# Minibinder variants against a DUF2383 domain-containing protein

The target is a DUF2383 domain-containing protein from Tamlana.

Target sequence: MKNSPEITAHLNKLLTLNFNTERAFINTAEAIESDSVAKFLRLISHDRSQFIKALDSAIRDQGSVPEYPEVTVPLTIGYGLNEILKNIKASNNEEFIFTEIGKIQMMDIERYQAVINKFDFSEKLESTLKKQKENLVMTLYAINVYKDSCSRNKIAV

Starting binder sequence: MTVEEFNEMLRAQGKFNIPKHIKQLNDFIKELQEDPDDDDSDDDIMDITIEAYIVLREMREAQ

Here is the predicted structure of the unmutated complex.
Amino acid sequence: MKNSPEITAHLNKLLTLNFNTERAFINTAEAIESDSVAKFLRLISHDRSQFIKALDSAIRDQGSVPEYPEVTVPLTIGYGLNEILKNIKASNNEEFIFTEIGKIQMMDIERYQAVINKFDFSEKLESTLKKQKENLVMTLYAINVYKDSCSRNKIAV
Amino acid sequence: MTVEEFNEMLRAQGKFNIPKHIKQLNDFIKELQEDPDDDDSDDDIMDITIEAYIVLREMREAQ
């Protein structure tokens, strides 16, 4: 179909969302003490970079230029990053960290669903967005499995 | 059940189903934590979660 400025605007919003969340996960991975948790955070941040690549291609297929956030701009406070970093410094409470990451993940899922519902995309683009959302849902469930395991071990610490 | 047996069970199911497979993972982790003669650490639990998550990602991509 021909270029739709409204569709392109929403694809750019999803690109920005993934860019910011990727940075939040990387920053958390760099700060956390657990090597295994850092490994998980880097794994799921890599998924975001792959989503960005697919969204970049989809925007170009619409005849537009992708709009990336300024890399020198600090991550927004709205993603809870400051609260994550404060918690790591104070207590390194993995349950709290995964609670906040789960909130970010859920917000991103809701945004994807809203975009998917708003337009009749091409079959290829709709499949891409739905597959990315399915990955986000699977990742949220994994976040919650680990968060729940932390709750069960809390008394031992 | 061992971690290796659990992951083989996931692979053997063949068809990816997020709610089903995540429930199986959560139940498996819960059993590991509740076993009194198991000395799993928090890092072991996270590693187990990661390995099962990777298996589930592979199953999804194969579909």
């Amino acid at each position: 179909m021909k270029n739709s400025p409204e569709i392109t605007a929403h694809l750019n919003k999803l690109l920005t969302l993934n860019f910011n969340t990727e940075r939040a996960f990387i920053n958390t991975a760099e700060a956390i003490e657990s090597d295994s948790v850092a490994k998980f955070l880097r794994l799921i941040s890599h998924d975001r970079s792959q989503f960005i690549k697919a969204l970049d291609s989809a925007i170009r297929d619409q005849g537009s230029v992708p709009e990336y956030p300024e890399v020198t701009v600090p991550l927004t406070i709205g993603y809870g990053l400051n609260e994550i970093l404060k918690n790591i410094k104070a207590s390194n409470n993995e349950e709290f960290i995964f609670t906040e990451i789960g909130k970010i993940q859920m917000m991103d899922i809701e945004r994807y669903q809203a975009v998917i519902n708003k337009f009749d995309f091409s079959e290829k683009l709709e499949s891409t967005l739905k597959k990315q959302k399915e990955n986000l849902v699977m990742t949220l469930y994994a976040i919650n499995v680990y968060k729940d395991s932390c709750s069960r071990n809390k008394i031992a610490v | 059940m061992t971690v290796e047996e659990f992951n083989e069970m996931l692979r053997a199911q063949g068809k990816f189903n997020i709610p089903k497979h995540i429930k199986q993972l959560n139940d498996f982790i819960k059993e590991l934590q509740e076993d009194p003669d198991d000395d799993d650490s928090d890092d072991d639990i996270m590693d187990i979660t990661i390995e099962a998550y990777i298996v589930l990602r592979e199953m999804r991509e194969a579909q």

All structures and binding outcomes here are computed predictions, not measurements.

## Helix 3 and the loop before it

Q: How would binding shift if the binder took on L56S+R60W?

A: It would likely weaken greatly. In the starting binder, L56 on helix 3 rests against target M138, while R60 grazes target E134, N135 and M138. The variant has no reliably modelled pose, so its contacts are unknown. Serine may give up useful nonpolar contact, or tryptophan may be too bulky. The starting binder remains the parent sequence, on which the next variant is built.

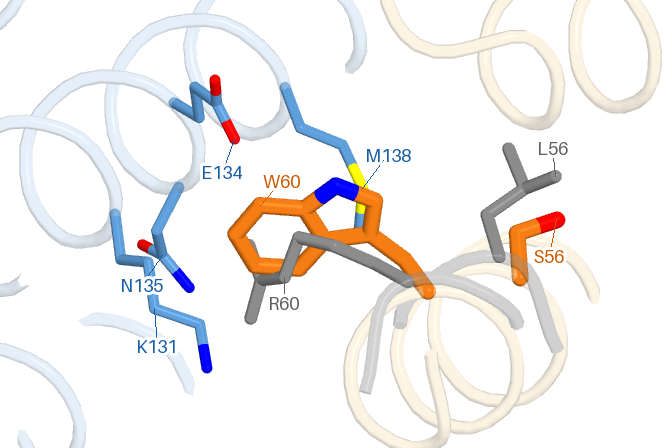
L56S+R60W beside target K131, E134, N135 and M138, with old side chains gray, new ones orange and target residues blue. Throughout, dashed lines are the polar contacts of just the one model drawn; the text follows the consensus of the predictions, so the two can differ.

Q: Does L56W+R60L weaken binding?

A: Yes, it is predicted to. This pair puts a large ring where leucine meets target M138 and removes the charge at binder position 60. Crowding by tryptophan is plausible, but the modelled placement is too uncertain to show it. The parent sequence stays.

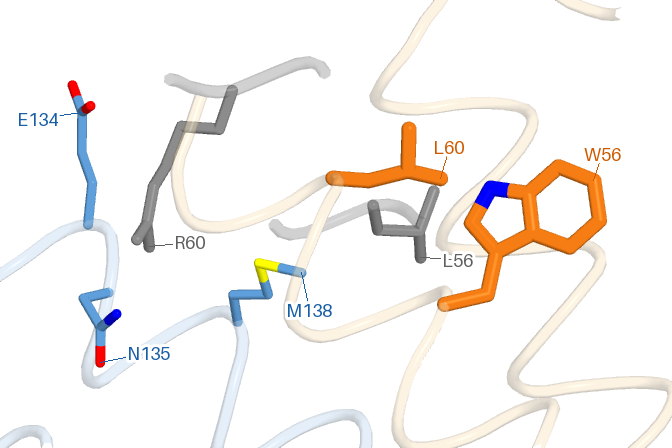
L56W+R60L overlaid on the parent's pose, near target E134, N135 and M138.

Q: If you tried D43V+M46S, what outcome would you anticipate?

A: A large decline in predicted binding. Binder D43, in the loop, hydrogen-bonds to target S34, and binder M46, on helix 3, nestles among target S36, V37, F40 and Y146. Valine's side chain cannot make that bond, and serine is small and polar for such a greasy patch. Either loss could matter, though no dependable pose emerges. Neither substitution is kept.

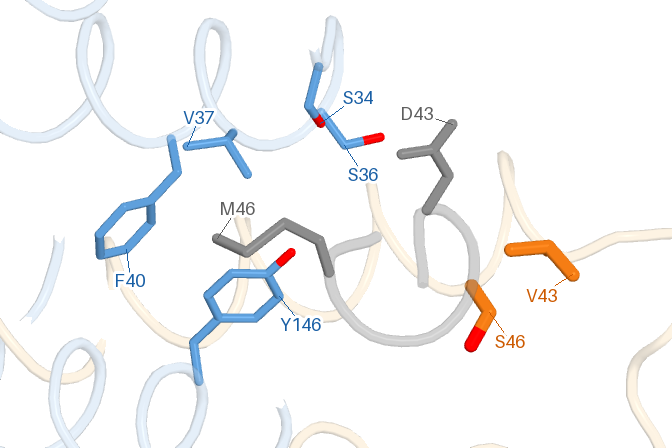
D43V+M46S overlaid on the parent's pose, near target S34, S36, V37, F40 and Y146.

## The two contact helices and their connecting loop

Q: Does I22M+N26S reduce the binder's affinity for the target?

A: No, predicted affinity rises sharply. On binder helix 2, I22 contacts target Y141, whereas M22 also reaches target A142. Binder N26 lies against target V145, while the smaller S26 only brushes target V145 and R152. Binder Q33 also loses its hydrogen bond to target N153. Long, flexible methionine may fit the nonpolar surface better than branched isoleucine, but the two substitutions are not tested separately. Both enter the parent sequence.

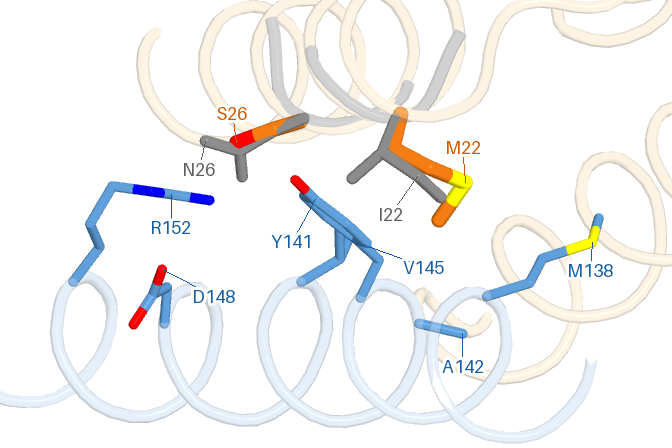
I22M+N26S beside target M138, Y141, A142, V145, D148 and R152.

Q: Is L56M+R60L expected to be affinity-enhancing or affinity-reducing?

A: It is expected to be enhancing. Binder position 56 makes only slight contact with target M138, before and after. In the current parent, R60 forms a salt bridge with target E134 and a hydrogen bond to the backbone of target K131. L60 trades these for packing against target E134 and M138. Exposed polar bonds compete with water, so nonpolar contact may be worth more here. The contrast with L56W+R60L casts suspicion on tryptophan, although the parent also differs. Both substitutions are carried forward.

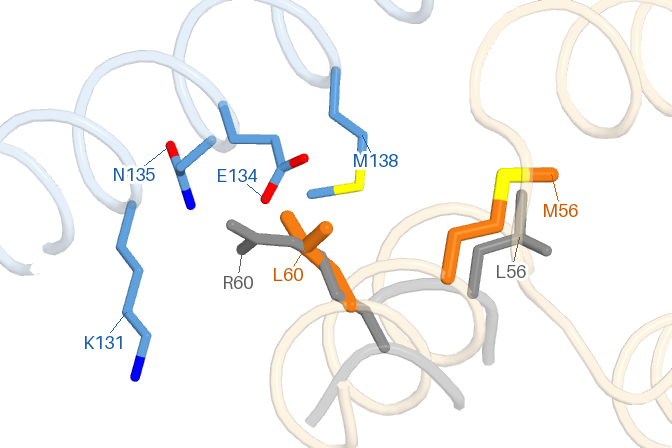
L56M+R60L beside target K131, E134, N135 and M138.

Q: Which direction does binding move with D44T?

A: Predicted binding stays about flat. In the binder's loop, D44 hydrogen-bonds to target S36, while T44 finds no lasting partner. Its neighbours may compensate: binder D42 now touches and hydrogen-bonds to target N153, and binder D43 bonds to target S34. The parent sequence keeps D44.

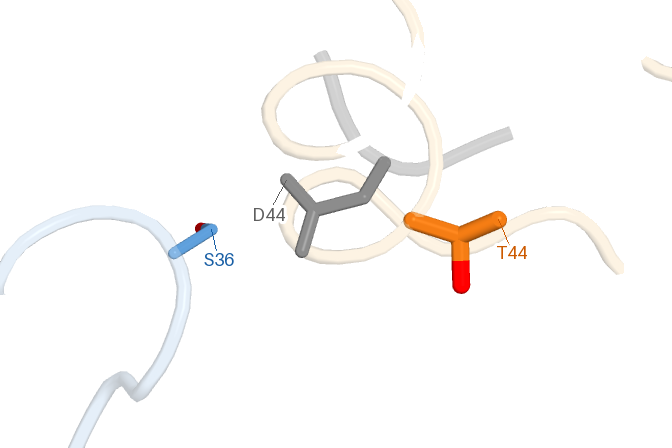
D44T beside target S36.

Q: How would binding shift with M22H+Q33T?

A: It would likely become much weaker. Binder H22 retains methionine's contacts with target M138, Y141 and A142, adding contact with target V145 and a hydrogen bond to the backbone of target M138. Farther along helix 2, binder Q33 lies against target S149 and hydrogen-bonds to its backbone and to target R152. The shorter T33 holds none of these. That loss, or the cost of burying polar histidine, may outweigh the added contacts. The variant is dropped.

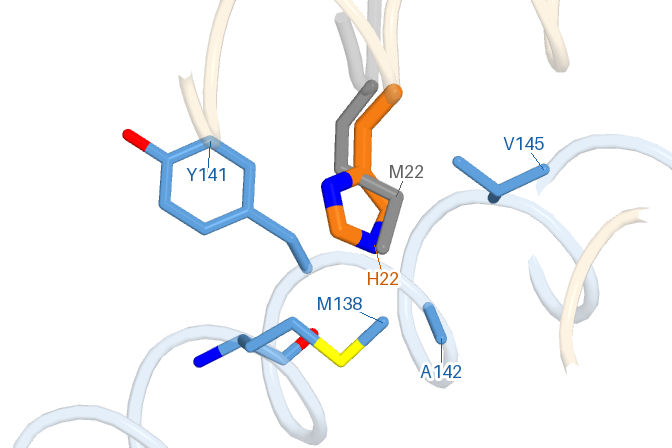
M22H beside target M138, Y141, A142 and V145.

Q: Does L60S weaken binding?

A: Yes, by a wide margin in the prediction. Binder L60 covers target E134 and M138, and with serine there the binder cannot be placed with confidence. This lone substitution shows that the position matters, probably because serine lacks leucine's reach and nonpolar surface. L60 stays.

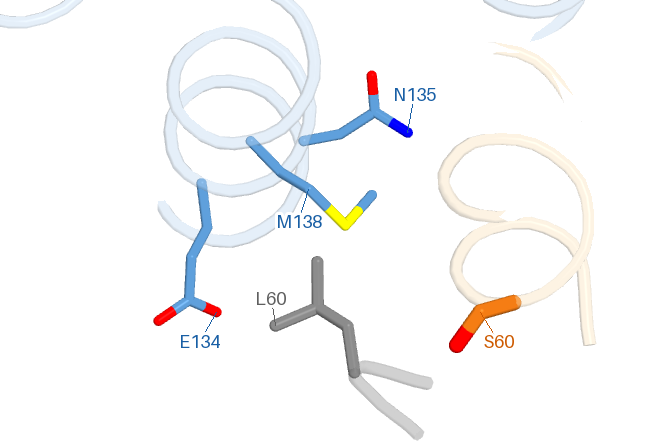
L60S overlaid on the parent's pose, near target E134, N135 and M138.

Q: If you tried M22F+Y53F, what would you anticipate?

A: Essentially no change in predicted binding. Binder F22 keeps methionine's partners and adds target V145. On helix 3, binder F53 still meets target F40, I44 and A142, but loses tyrosine's hydrogen bonds to target D47 and T139 and its packing against target M138 and T139. Binder L60 gains contact with target N135. A gain may offset a loss, or both substitutions may be nearly neutral. The parent sequence is unchanged.

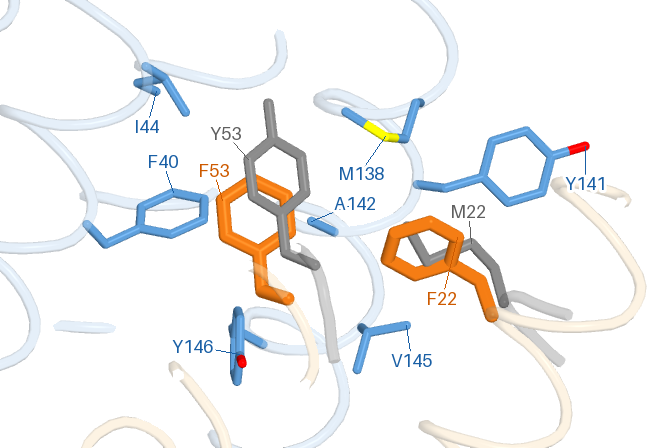
M22F+Y53F beside target F40, I44, M138, Y141, A142, V145 and Y146.

Q: Does I29L+Q33K reduce the binder's affinity?

A: Yes, computed affinity decreases. On helix 2, binder I29 skims target V145, S149 and R152, and L29 settles more closely against S149. Binder K33, however, loses glutamine's hydrogen bonds and only grazes target S149 and C150. Its positive charge may also be unwelcome near target R152. Elsewhere, binder D43 engages target S34 and S36 as binder D44 releases S36, and binder Y53 loses contact with target F40 and A142. The pair is not kept.

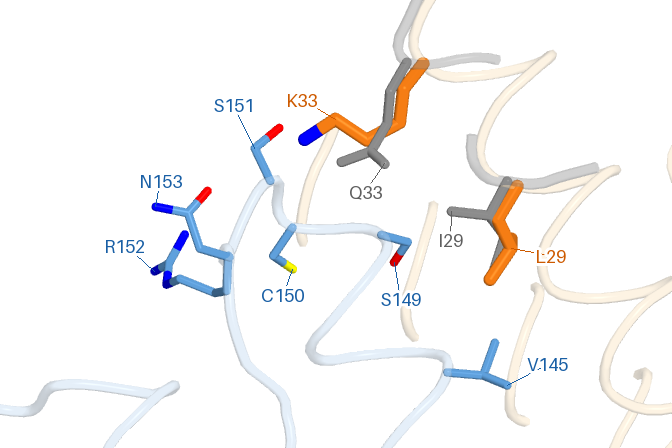
I29L+Q33K beside target V145, S149, C150, S151, R152 and N153.

Q: Is I18L+M46F expected to enhance or reduce affinity?

A: It is expected to reduce it greatly. On helix 2, binder L18 keeps isoleucine's contacts with target M138 and Y141 and adds target V137, but neighbouring binder P19 comes away from Y141. Binder F46 retains target V37, F98 and Y146 while losing methionine's contacts with target S36 and F40. A rigid ring may follow this surface less well than a flexible chain, though either substitution could be responsible. Both are discarded.

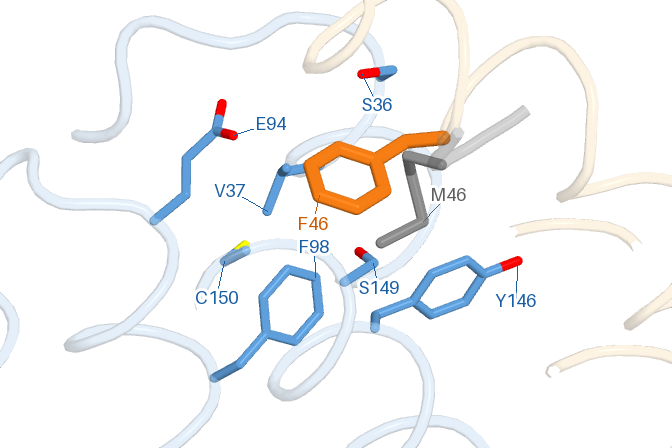
M46F beside target S36, V37, E94, F98, Y146, S149 and C150.

Q: Which direction does binding move with Q33Y?

A: Downward, in the prediction. Binder Y33 gives up glutamine's hydrogen bonds to target R152 and the backbone of target S149, making only glancing contact with target N153. New contacts from binder I45 to target S149 and from binder L60 to target N135 do not make up the difference. With position 33 changed alone, the result suggests that glutamine's length and amide group suit this polar site. Q33 stays.

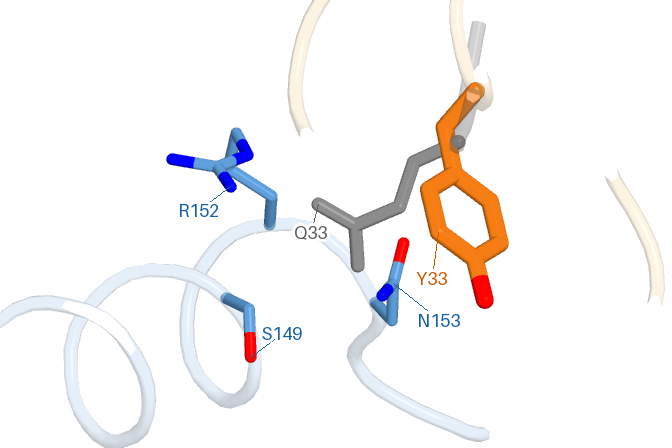
Q33Y beside target S149, R152 and N153.

Q: How would binding shift if the binder took on S26W+I29D?

A: It would probably weaken severely. Binder S26 and I29 both sit lightly against target V145 and R152, and I29 also approaches target S149. The variant yields no trustworthy pose, so contacts cannot explain the result. Tryptophan might crowd the helices, or aspartate might pay a penalty for shedding water near the target's valine. The parent sequence stands.

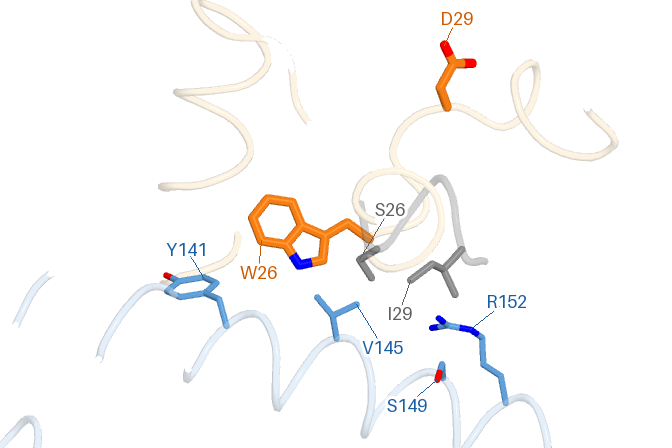
S26W+I29D overlaid on the parent's pose, near target Y141, V145, S149 and R152.

## The C-terminal end of helix 3

Q: Does L60Q weaken binding?

A: Yes, predicted binding is far weaker, and the complex is no longer modelled with confidence. Glutamine is longer than serine, yet it also fails to replace binder L60 against target E134 and M138. This suggests that leucine's nonpolar character matters, beyond its reach. L60 is retained.

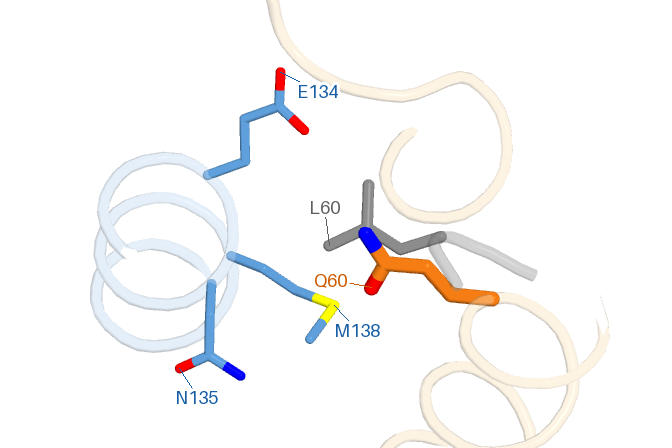
L60Q beside target E134, N135 and M138.

Q: What outcome would you anticipate from R57M+L60G?

A: A steep decline in predicted binding. Binder R57 lies along target L43 and M138 and forms a salt bridge with target D47. Methionine cannot supply that charge, while glycine removes the side chain at binder position 60 and tends to destabilize helices. The variant's pose is uncertain, and because replacing L60 alone is already costly, the share due to R57M is unknown. Neither is adopted.

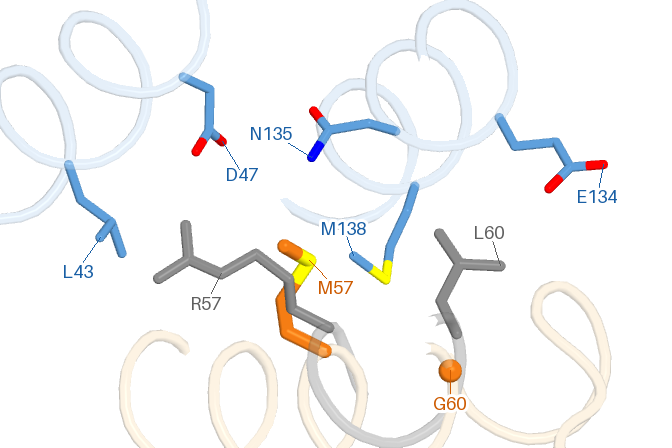
R57M+L60G beside target L43, D47, E134, N135 and M138.

## Helix 2 and the loop before it

Q: Does F16L reduce the binder's affinity for the target?

A: No, predicted affinity increases. Binder F16, in the loop, presses against target M138, whereas L16 hardly reaches it. The gains appear elsewhere: binder I18 meets target E134, binder L60 meets target N135, and binder Q33 regains its hydrogen bond to target N153. The smaller side chain may let both helices seat better. L16 joins the parent sequence.

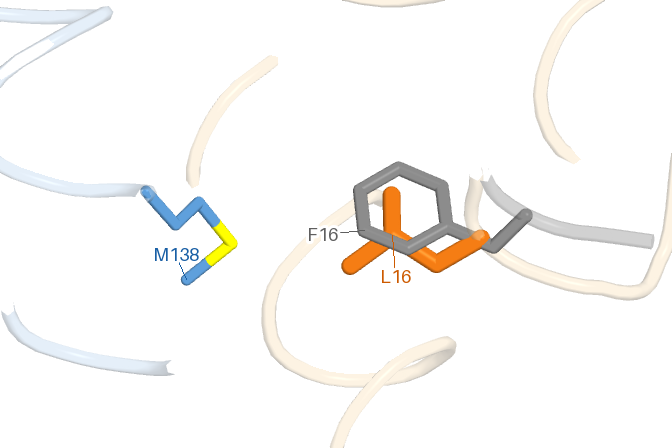
F16L beside target M138.

Q: Is M22V+I29L expected to be affinity-enhancing or affinity-reducing?

A: It is expected to be strongly reducing. Binder M22 spans target M138, Y141 and A142, but V22 reaches only Y141. Binder L29 remains peripheral, brushing target V145 and R152. Binder Q33 loses its packing and hydrogen bond with target S149, and binder I18 leaves target E134, although binder D42 gains a bond to target N153. Short, branched valine plausibly underfills the site, much as isoleucine may, but I29L could contribute. The pair is rejected.

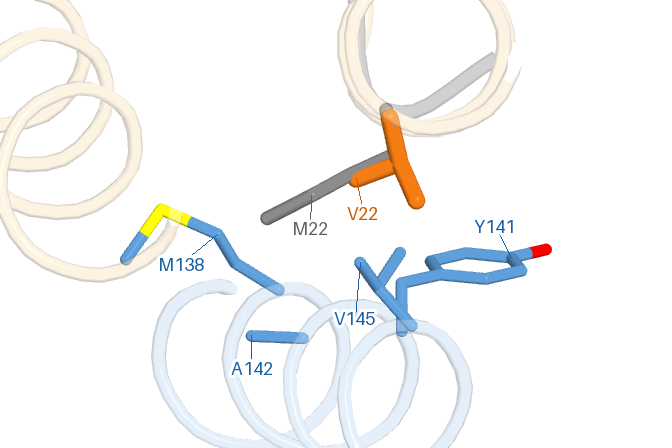
M22V beside target M138, Y141, A142 and V145.

## The whole interface

The best design overall carries F16L+I22M+N26S+L56M+R60L. It is predicted to bind far better than the starting binder, with a confidently modelled interface.

Final binder sequence: MTVEEFNEMLRAQGKLNIPKHMKQLSDFIKELQEDPDDDDSDDDIMDITIEAYIVMREMLEAQ

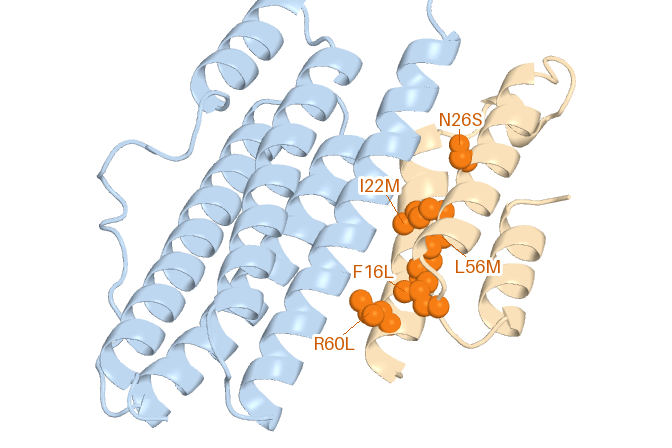
The final complex, with the target pale blue, the binder pale orange and side chains that differ from the start as orange spheres.

The predictions favor a binder that lays nonpolar side chains along the target's helices and supports them with well-placed polar bonds. On helix 2, binder I18, P19, M22 and L25 cover the strip formed by target M138, Y141, A142 and V145. Binder position 22 appears to need a long nonpolar side chain: methionine serves and phenylalanine seems tolerated, while variants containing valine or histidine fare poorly, each alongside another substitution. Binder position 33 favors glutamine, which bonds to target S149, R152 and N153.

On helix 3, the favored design has flexible M46 against target V37, F40, F98 and Y146, and I50 against target K39 and F40. Binder Y53 and R57 combine packing with polar bonds to target D47, although the tyrosine hydroxyl may be dispensable. Binder position 60 strongly favors leucine over serine or glutamine, and loop position 16 favors leucine over phenylalanine.

The predictions argue against giving up Q33 or L60 and, less certainly because the evidence comes from pairs, against replacing M46 or placing tryptophan at binder positions 26, 56 or 60.